Student: The target is a SUF system NifU family Fe-S cluster assembly protein from an Erysipelotrichia bacterium.

Target sequence: MHTIKDNPILKREIMMDHYESPRNFQLSNDSFYRQIHVYSQSCQDDIHLQILINKDIIEDVRFEGKACVIATAATSIMTELIKGCSIKQANEIIENYFAMINQKEYDENLLKEAVALETIGKQANRISCATLSWNGLKELLNENEKKQSESNKN

Starting nanobody, numbered sequentially along the chain: QVQLQESGGGLVQPGGSLRLSCTASESILNIVVMGWYRQISGKERELVARIFGKSGNTDYSDSVKGRFTITRDNTKNTVYLQMNSLKRGDTAVYYCNALIELNRPLLDIWGQGTQVTVSS

Structure prediction before any mutation:
Amino acid sequence: MHTIKDNPILKREIMMDHYESPRNFQLSNDSFYRQIHVYSQSCQDDIHLQILINKDIIEDVRFEGKACVIATAATSIMTELIKGCSIKQANEIIENYFAMINQKEYDENLLKEAVALETIGKQANRISCATLSWNGLKELLNENEKKQSESNKN
Amino acid sequence: QVQLQESGGGLVQPGGSLRLSCTASESILNIVVMGWYRQISGKERELVARIFGKSGNTDYSDSVKGRFTITRDNTKNTVYLQMNSLKRGDTAVYYCNALIELNRPLLDIWGQGTQVTVSS
């Protein structure tokens, strides 16, 4: 069994699968979802991202929009990877994803299918596409933590 | 097409109990969240209780905490709302709601509602 890291054909297959059949590719109308709109001027990608969090658990992650192959696949993979995680686990995954994109050491067992995007970090003109939705996720998690901190203050 | 069927509503005296049930018409592969809302006459529909699919965590409105309990029976695709210590202010139409992933798009499904009346 080959790892994703060592298999360029598998990396391409994973990216195309997530592009052609994106997971969680539908926003919810439920008012309990938090939403962010992210776009990249360089890639002209336009993505709306949603999370549903209850008591530190990310219960659902969704997205819609128009984006290139890399941005769509990166987002689709991200939604599958963090769904069901605690906020702490999600932050660890985010750290490892950005480490991978920046050509530093990372834990491939944490990133699973996201390893398919490893070589995009070597293509400076495509890094923004690969990180757009991941930056949106960081923003949503930071906003959630600030809200919880504010409501707990007396 | 998935449909939600509610049962268990009715007339009860203050301090009494009722148990609502909500059953999905088909096997549900993935429930994101399922629960109960109510509409008190003259007011907007409000959350009562919900249970989350991934964590099993529950969430309650402040007005029902300690009196109502939501539970799920995955073998019957059914969610229950045990309503204890009912008050006249609990009189409302209660709606079951489910946010569900089938192999395709996310579905936001509502039941037809069941009347709960707390009156002497």

Tutor: All structures and effects here come from computation, with no experimental measurement.

Student: What happens with R50F in CDR2 and L106F in CDR3?

Tutor: Predicted binding is about unchanged, so the starting design remains our template. Originally, the binder's Arg50 rests against target Phe32, while its Leu106 lies on target Gln26, Ser28 and Arg62 and makes a backbone hydrogen bond to Gln26. The variant docks differently, with Phe50 on target Glu13 and Phe106 on target Ile4 and Lys112. The tie therefore says little about how phenylalanine suits the original site.

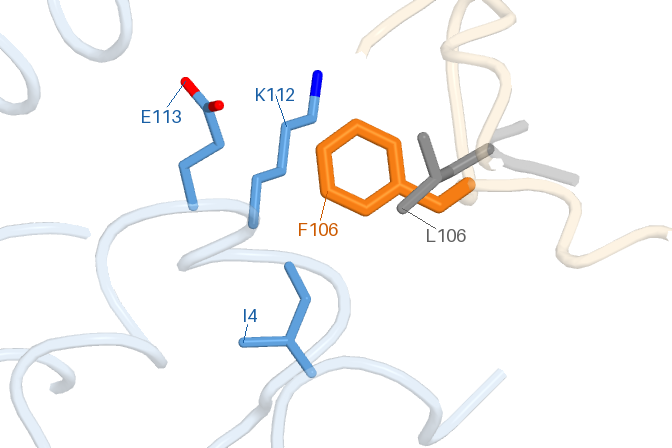
L106F near target Ile4, Lys112 and Glu113, with the old binder overlaid on the new pose, the old side chain gray, the new one orange and target residues blue. These views use one predicted model apiece and draw its polar contacts as dashes; a bond that most other predictions lack is treated as absent in the text.

Student: And R50F with F52L and N57F, all in CDR2?

Tutor: That is predicted to diminish binding sharply, and no reliable pose emerges. In the template, binder Phe52 sits against Leu52, Asn54 and Glu59 on the target's strands, while binder Asn57 only grazes the surface. Leucine may cover that patch less well than a flat ring, but the three swaps cannot be separated.

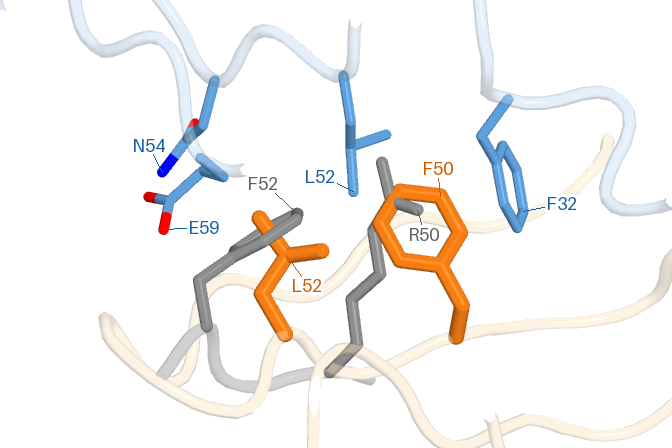
F52L and R50F, with target Phe32, Leu52, Asn54 and Glu59.

Student: What about L99Y alone, in CDR3?

Tutor: This too is predicted to diminish binding greatly. The binder's Leu99 nestles against Tyr33 in a target loop, and with tyrosine the complex has no dependable placement. I infer that the spot suits a compact hydrophobic side chain, and that a longer, rigid ring crowds it.

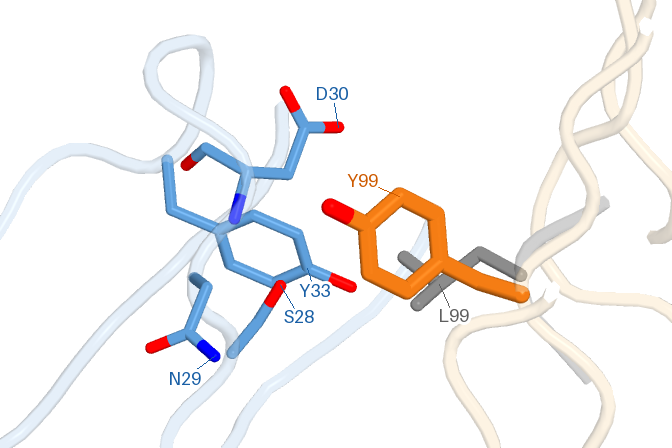
L99Y, with target Ser28, Asn29, Asp30 and Tyr33.

Student: How does P105E in CDR3 fare?

Tutor: It is predicted to boost binding, and the variant becomes the template. Both proline and glutamate merely brush target Gln26, so direct contacts don't explain the gain. Removing proline's backbone constraint might help the loop settle, or the added negative charge might suit a surface carrying target Arg23 and Arg62.

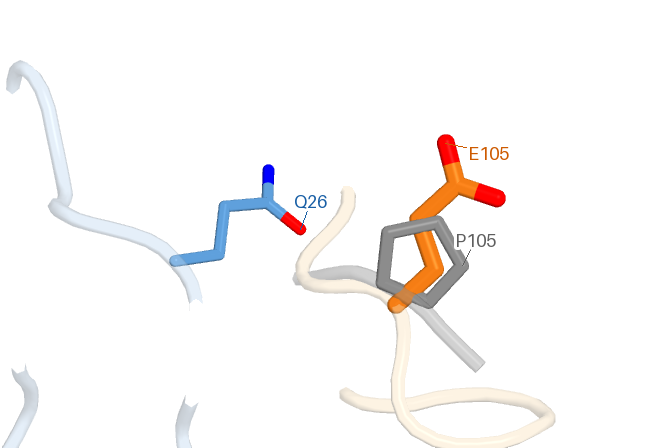
P105E, with target Gln26.

Student: What does N57K do in CDR2?

Tutor: The prediction is that it diminishes binding. The binder's Asn57 lightly touches target Asn54, Lys55, Ile57 and Glu59, whereas lysine skims only Asn54 and Ile57. It forms no salt bridge with Glu59, and its positive charge may be unwelcome near the target's Lys55.

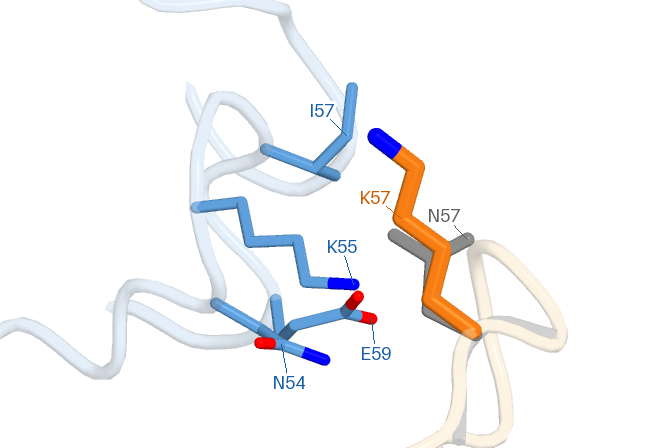
N57K, with target Asn54, Lys55, Ile57 and Glu59.

Student: And D59K, further along CDR2?

Tutor: Binding is predicted to diminish steeply. The binder's Asp59 has only a glancing contact with target Asn54, yet with lysine the nanobody adopts another pose, placing that residue against target Glu13. So faint a contact hardly explains the loss, though the charge reversal may disfavor the original arrangement.

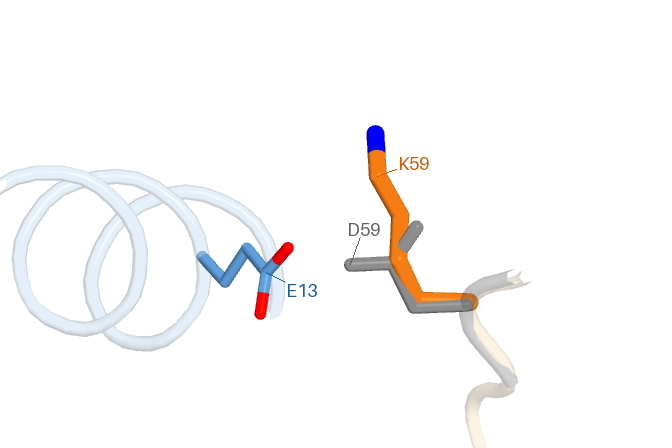
D59K near target Glu13, with the old binder overlaid on the new pose.

Student: What if CDR3 takes E101M?

Tutor: That swap is predicted to diminish binding severely. The binder's Glu101 forms salt bridges with target Arg62 and Lys83, while methionine makes just passing contact with target Asn24 and Arg62. It has similar reach but no charge, which suggests that the charge pairing is what makes this position valuable.

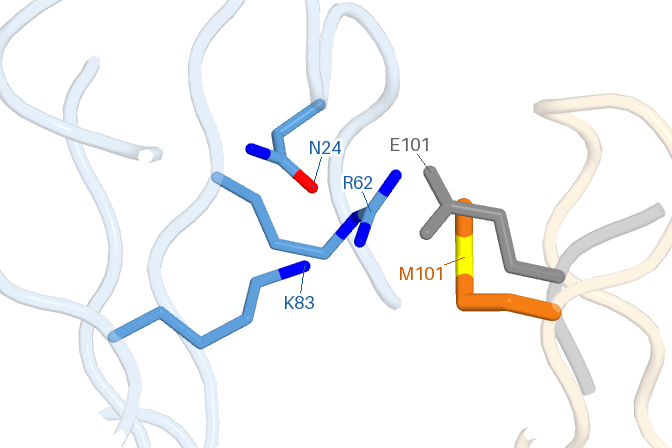
E101M, with target Asn24, Arg62 and Lys83.

Student: How about F52Y in CDR2 with R104D in CDR3?

Tutor: Together they are predicted to boost binding, and both enter the template. Binder Tyr52 keeps the ring against target Leu52, Asn54 and Glu59, adding a hydroxyl that may suit this partly polar patch. Binder Arg104 hydrogen-bonded to the backbone of target Ser21 but pressed against the like-charged target Arg23; aspartate makes no lasting contact, shedding both the bond and the possible repulsion. Binder Asp59 also gains a hydrogen bond to target Asn54. This variant cannot tell us which swap deserves credit.

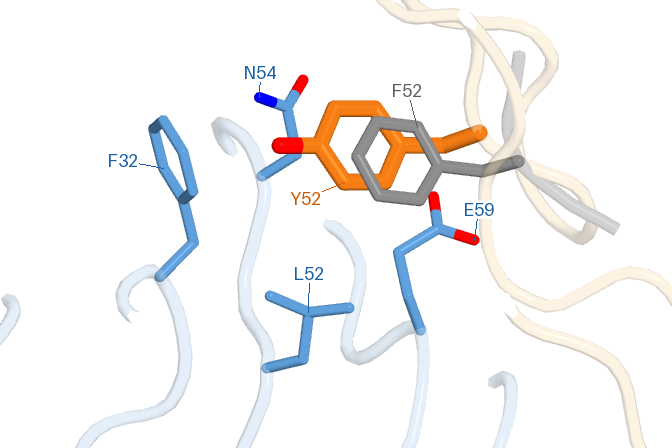
F52Y, with target Phe32, Leu52, Asn54 and Glu59.

Student: What comes of R50V, G53K and E101D?

Tutor: They are predicted to diminish binding heavily, leaving no trustworthy pose. In the template, binder Arg50 pairs with target Asp30 as well as touching Phe32, and valine cannot form that salt bridge. Lysine adds bulk where binder Gly53 just grazes target Glu59. Aspartate at binder position 101 keeps the charge but may fall short of target Arg62 and Lys83. Any of these could contribute.

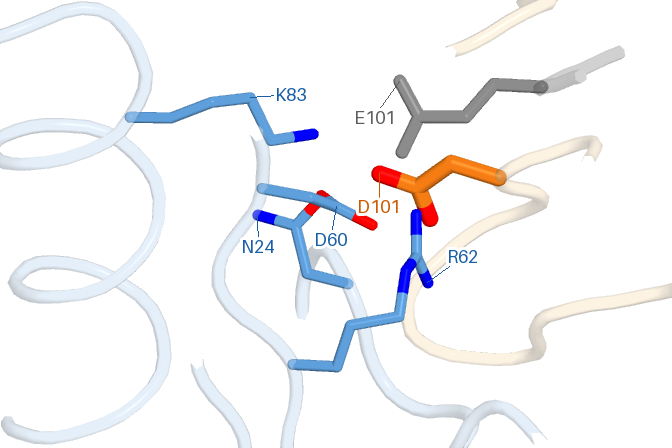
E101D, with the variant overlaid on the template's pose beside target Asn24, Asp60, Arg62 and Lys83.

Student: And V32I in CDR1, together with Y52F and E105D?

Tutor: This combination is predicted to diminish binding, though the contacts hardly move. Binder Ile32 touches target Asp60 as valine did, binder Phe52 covers the same patch as tyrosine, and binder Asp105 still skims target Gln26. Binder Leu106 even gains packing against Gln26. The missing hydroxyl or shorter acid could matter, but the contacts show no clear cause.

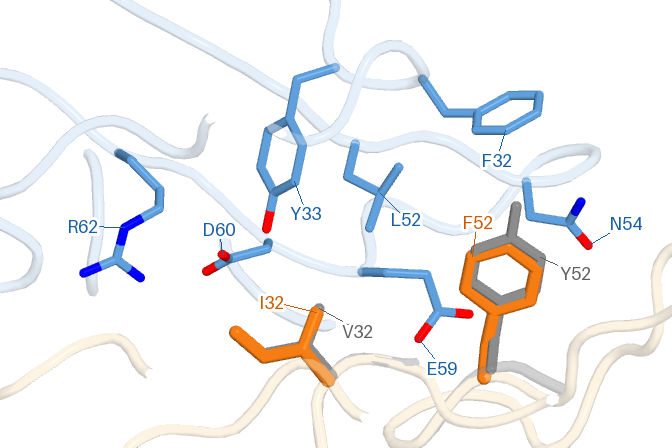
Y52F and V32I, with target Phe32, Tyr33, Leu52, Asn54, Glu59, Asp60 and Arg62.

Student: What about V32H with Y52S?

Tutor: Predicted binding diminishes drastically, and the binder finds no convincing position. Histidine puts a polar ring where valine met target Asp60, while serine removes the ring lying on target Leu52, Asn54 and Glu59. Losing that broad contact is a plausible cause, although histidine may share the blame.

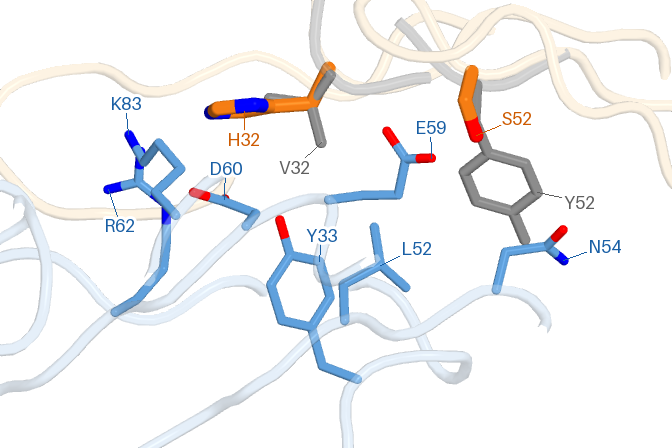
Y52S and V32H, with the variant overlaid on the template's pose beside target Tyr33, Leu52, Asn54, Glu59, Asp60, Arg62 and Lys83.

Student: Suppose Y52F and E105P restore those two starting residues.

Tutor: The pair is predicted to diminish binding considerably. Both residues keep their immediate partners, but contacts change elsewhere. Binder Lys54 leaves target Gly84, binder Asp59 loses its hydrogen bond to target Asn54, and binder Leu99 moves from target Tyr33 to Asp30. Tyrosine, glutamate or both may help seat the surrounding loops.

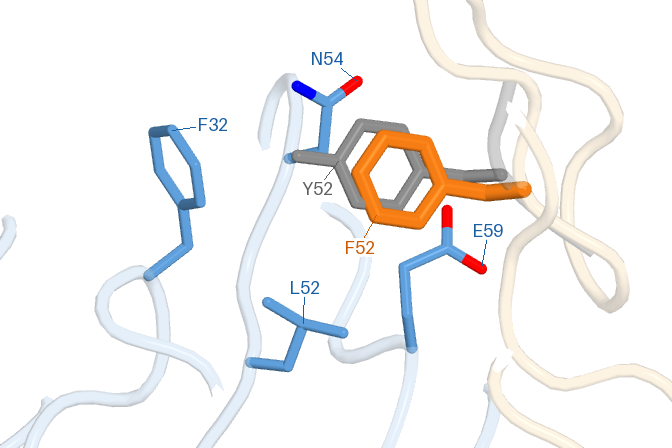
Y52F, with target Phe32, Leu52, Asn54 and Glu59.

Student: How do G53T, D59A and E101S fare?

Tutor: They are predicted to diminish binding substantially, with no credible pose. Threonine adds a branched side chain near target Glu59, alanine cannot make the side-chain hydrogen bond to target Asn54, and serine cannot form salt bridges with target Arg62 and Lys83. That last loss echoes E101M, but it isn't isolated here.

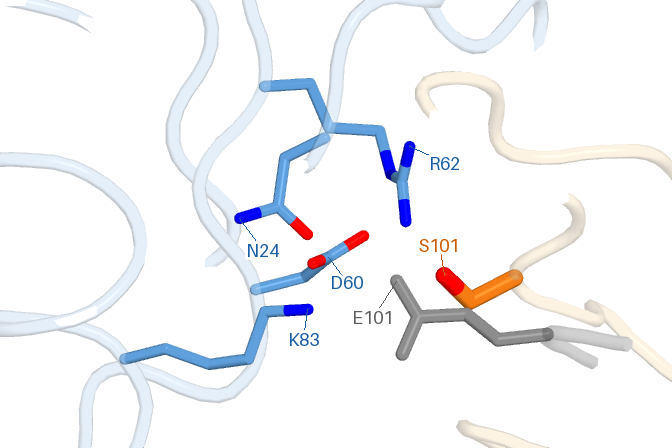
E101S, with the variant overlaid on the template's pose beside target Asn24, Asp60, Arg62 and Lys83.

Student: And Y52T by itself?

Tutor: On its own it is predicted to diminish binding greatly, and the docking becomes uncertain. Threonine retains a hydroxyl but lacks the broad face that tyrosine lays across target Leu52, Asn54 and Glu59. Since phenylalanine preserves those contacts, while the leucine and serine variants also lost a dependable pose, the aromatic ring seems to be the main requirement.

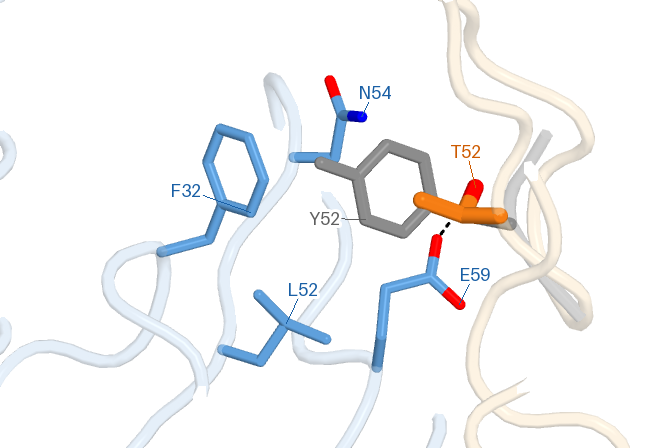
Y52T, with target Phe32, Leu52, Asn54 and Glu59.

Student: What happens with V32I, I100L and D104R?

Tutor: The three are predicted to boost binding, and all join the template. Binder Ile32 stays on target Asp60, and neither residue at binder position 100 holds a steady target contact. Binder Arg104 recovers its hydrogen bond to the backbone of target Ser21, despite the nearby positive charge of Arg23. Binder Leu106 gains packing on target Gln26, and binder Glu101 no longer sits close to the like-charged target Asp60. No single swap can be credited, but aspartate at 104 is evidently dispensable.

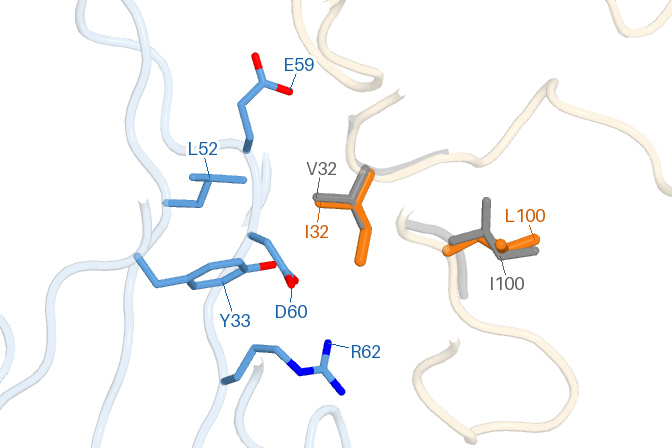
V32I and I100L, with target Tyr33, Leu52, Glu59, Asp60 and Arg62.

Student: What about I32Y, N57E and T58E?

Tutor: That set is predicted to diminish binding markedly. The pose shifts, taking binder Tyr32 from target Asp60 to Leu10, Ile14, Asp17 and Glu113, with hydrogen bonds to the last two. Binder Glu57 pairs with target Arg12. Meanwhile, binder position 58 loses its backbone hydrogen bond to target Lys55, Arg104 loses its bond to target Ser21, and Leu106 no longer packs against target Gln26. The new contacts apparently cannot make up for those abandoned.

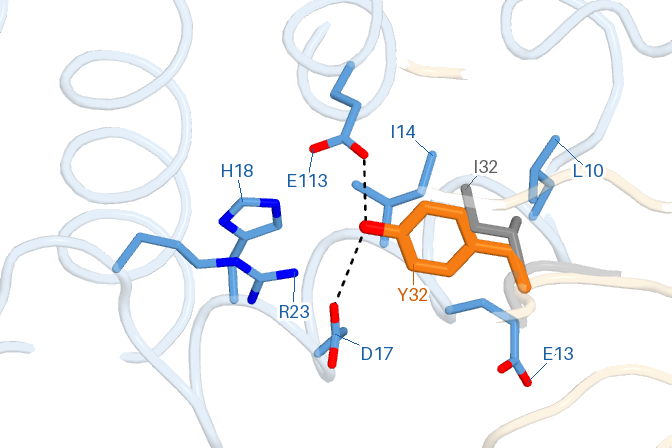
I32Y, with the old binder overlaid on the new pose beside target Leu10, Glu13, Ile14, Asp17, His18, Arg23 and Glu113.

Student: And N57T with L106V?

Tutor: Binding is predicted to diminish. Binder Thr57 gains a hydrogen bond to target Asn54 and packs against Lys55. Binder Val106 keeps the backbone bond to target Gln26 and the contact with Arg62, but loses leucine's packing on Gln26 and Ser28. The shorter side chain may cost more than threonine adds, though neither swap is tested alone.

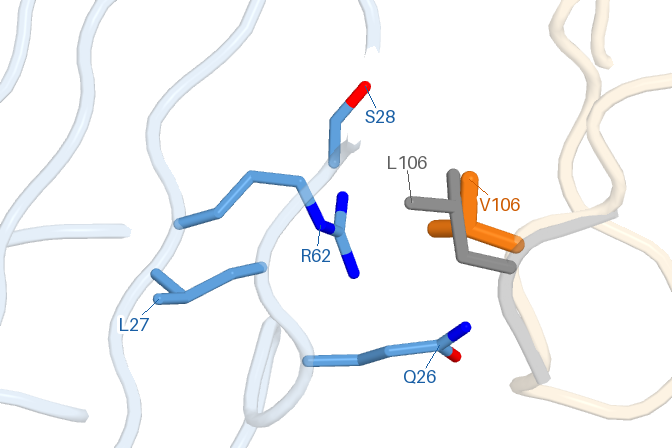
L106V, with target Gln26, Leu27, Ser28 and Arg62.

Student: What do G53Q and L99G do?

Tutor: They are predicted to diminish binding strongly. Binder Gln53 finds no stable partner where glycine brushed target Glu59, and binder Gly99 has no side chain to rest on target Tyr33. Binder Asn57 gains a hydrogen bond to the backbone of target Asn54, evidently without compensating. Alongside L99Y, this suggests a need for medium hydrophobic bulk at 99, although Gln53 may also hurt.

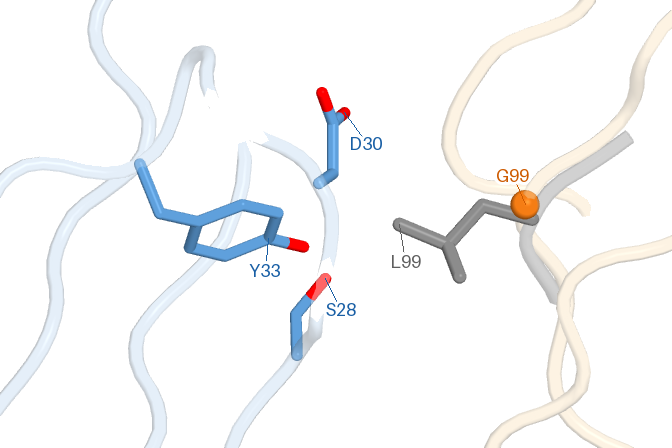
L99G, with target Ser28, Asp30 and Tyr33.

Student: Which design comes out best overall?

Tutor: The template carrying V32I, F52Y, I100L and P105E, with Arg104 restored. It is predicted to bind far better than the start, and its modelled interface is confident.

Final sequence: QVQLQESGGGLVQPGGSLRLSCTASESILNIIVMGWYRQISGKERELVARIYGKSGNTDYSDSVKGRFTITRDNTKNTVYLQMNSLKRGDTAVYYCNALLELNRELLDIWGQGTQVTVSS

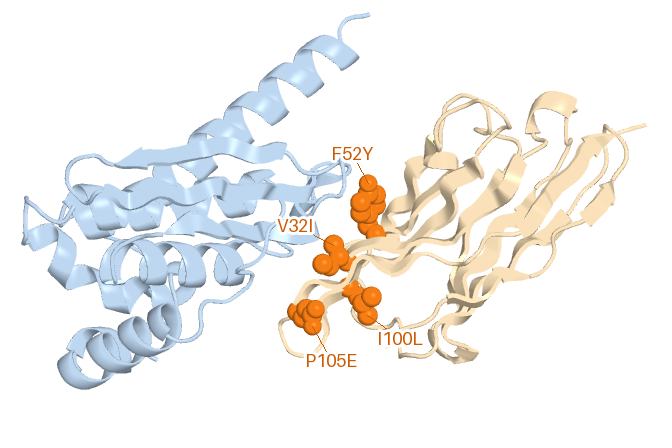
The whole final complex, with the target pale blue, the binder pale orange and side chains that differ from the start as orange spheres.

Student: So what does this target want from a binder?

Tutor: On the target's strands, the predictions favor an aromatic ring at binder position 52, probably best as tyrosine, across Leu52, Asn54 and Glu59. They also favor binder Glu101 paired with target Arg62, and a branched aliphatic residue at binder position 32 against target Asp60. Binder Lys54 and Ser55 hydrogen-bond to target Glu59, and the backbone of binder Thr58 to target Lys55.

Along the target's loops, the favored design sets Leu99 on Tyr33, and Leu106 on Gln26 and Ser28, reaching Arg62 as well. Its Arg50 pairs with target Asp30 and joins framework Leu47 against target Phe32, while its Arg104 bonds to target Ser21. Glutamate is preferred to proline at binder position 105, despite little direct contact.

On the binder, the predictions argue against losing the ring at 52 or the charge at 101, and against tyrosine at 99 or lysine at 57 or 59. With less certainty, because other swaps came along, they also disfavor shrinking Leu99 or Leu106, replacing Gly53, or putting a ring at 32.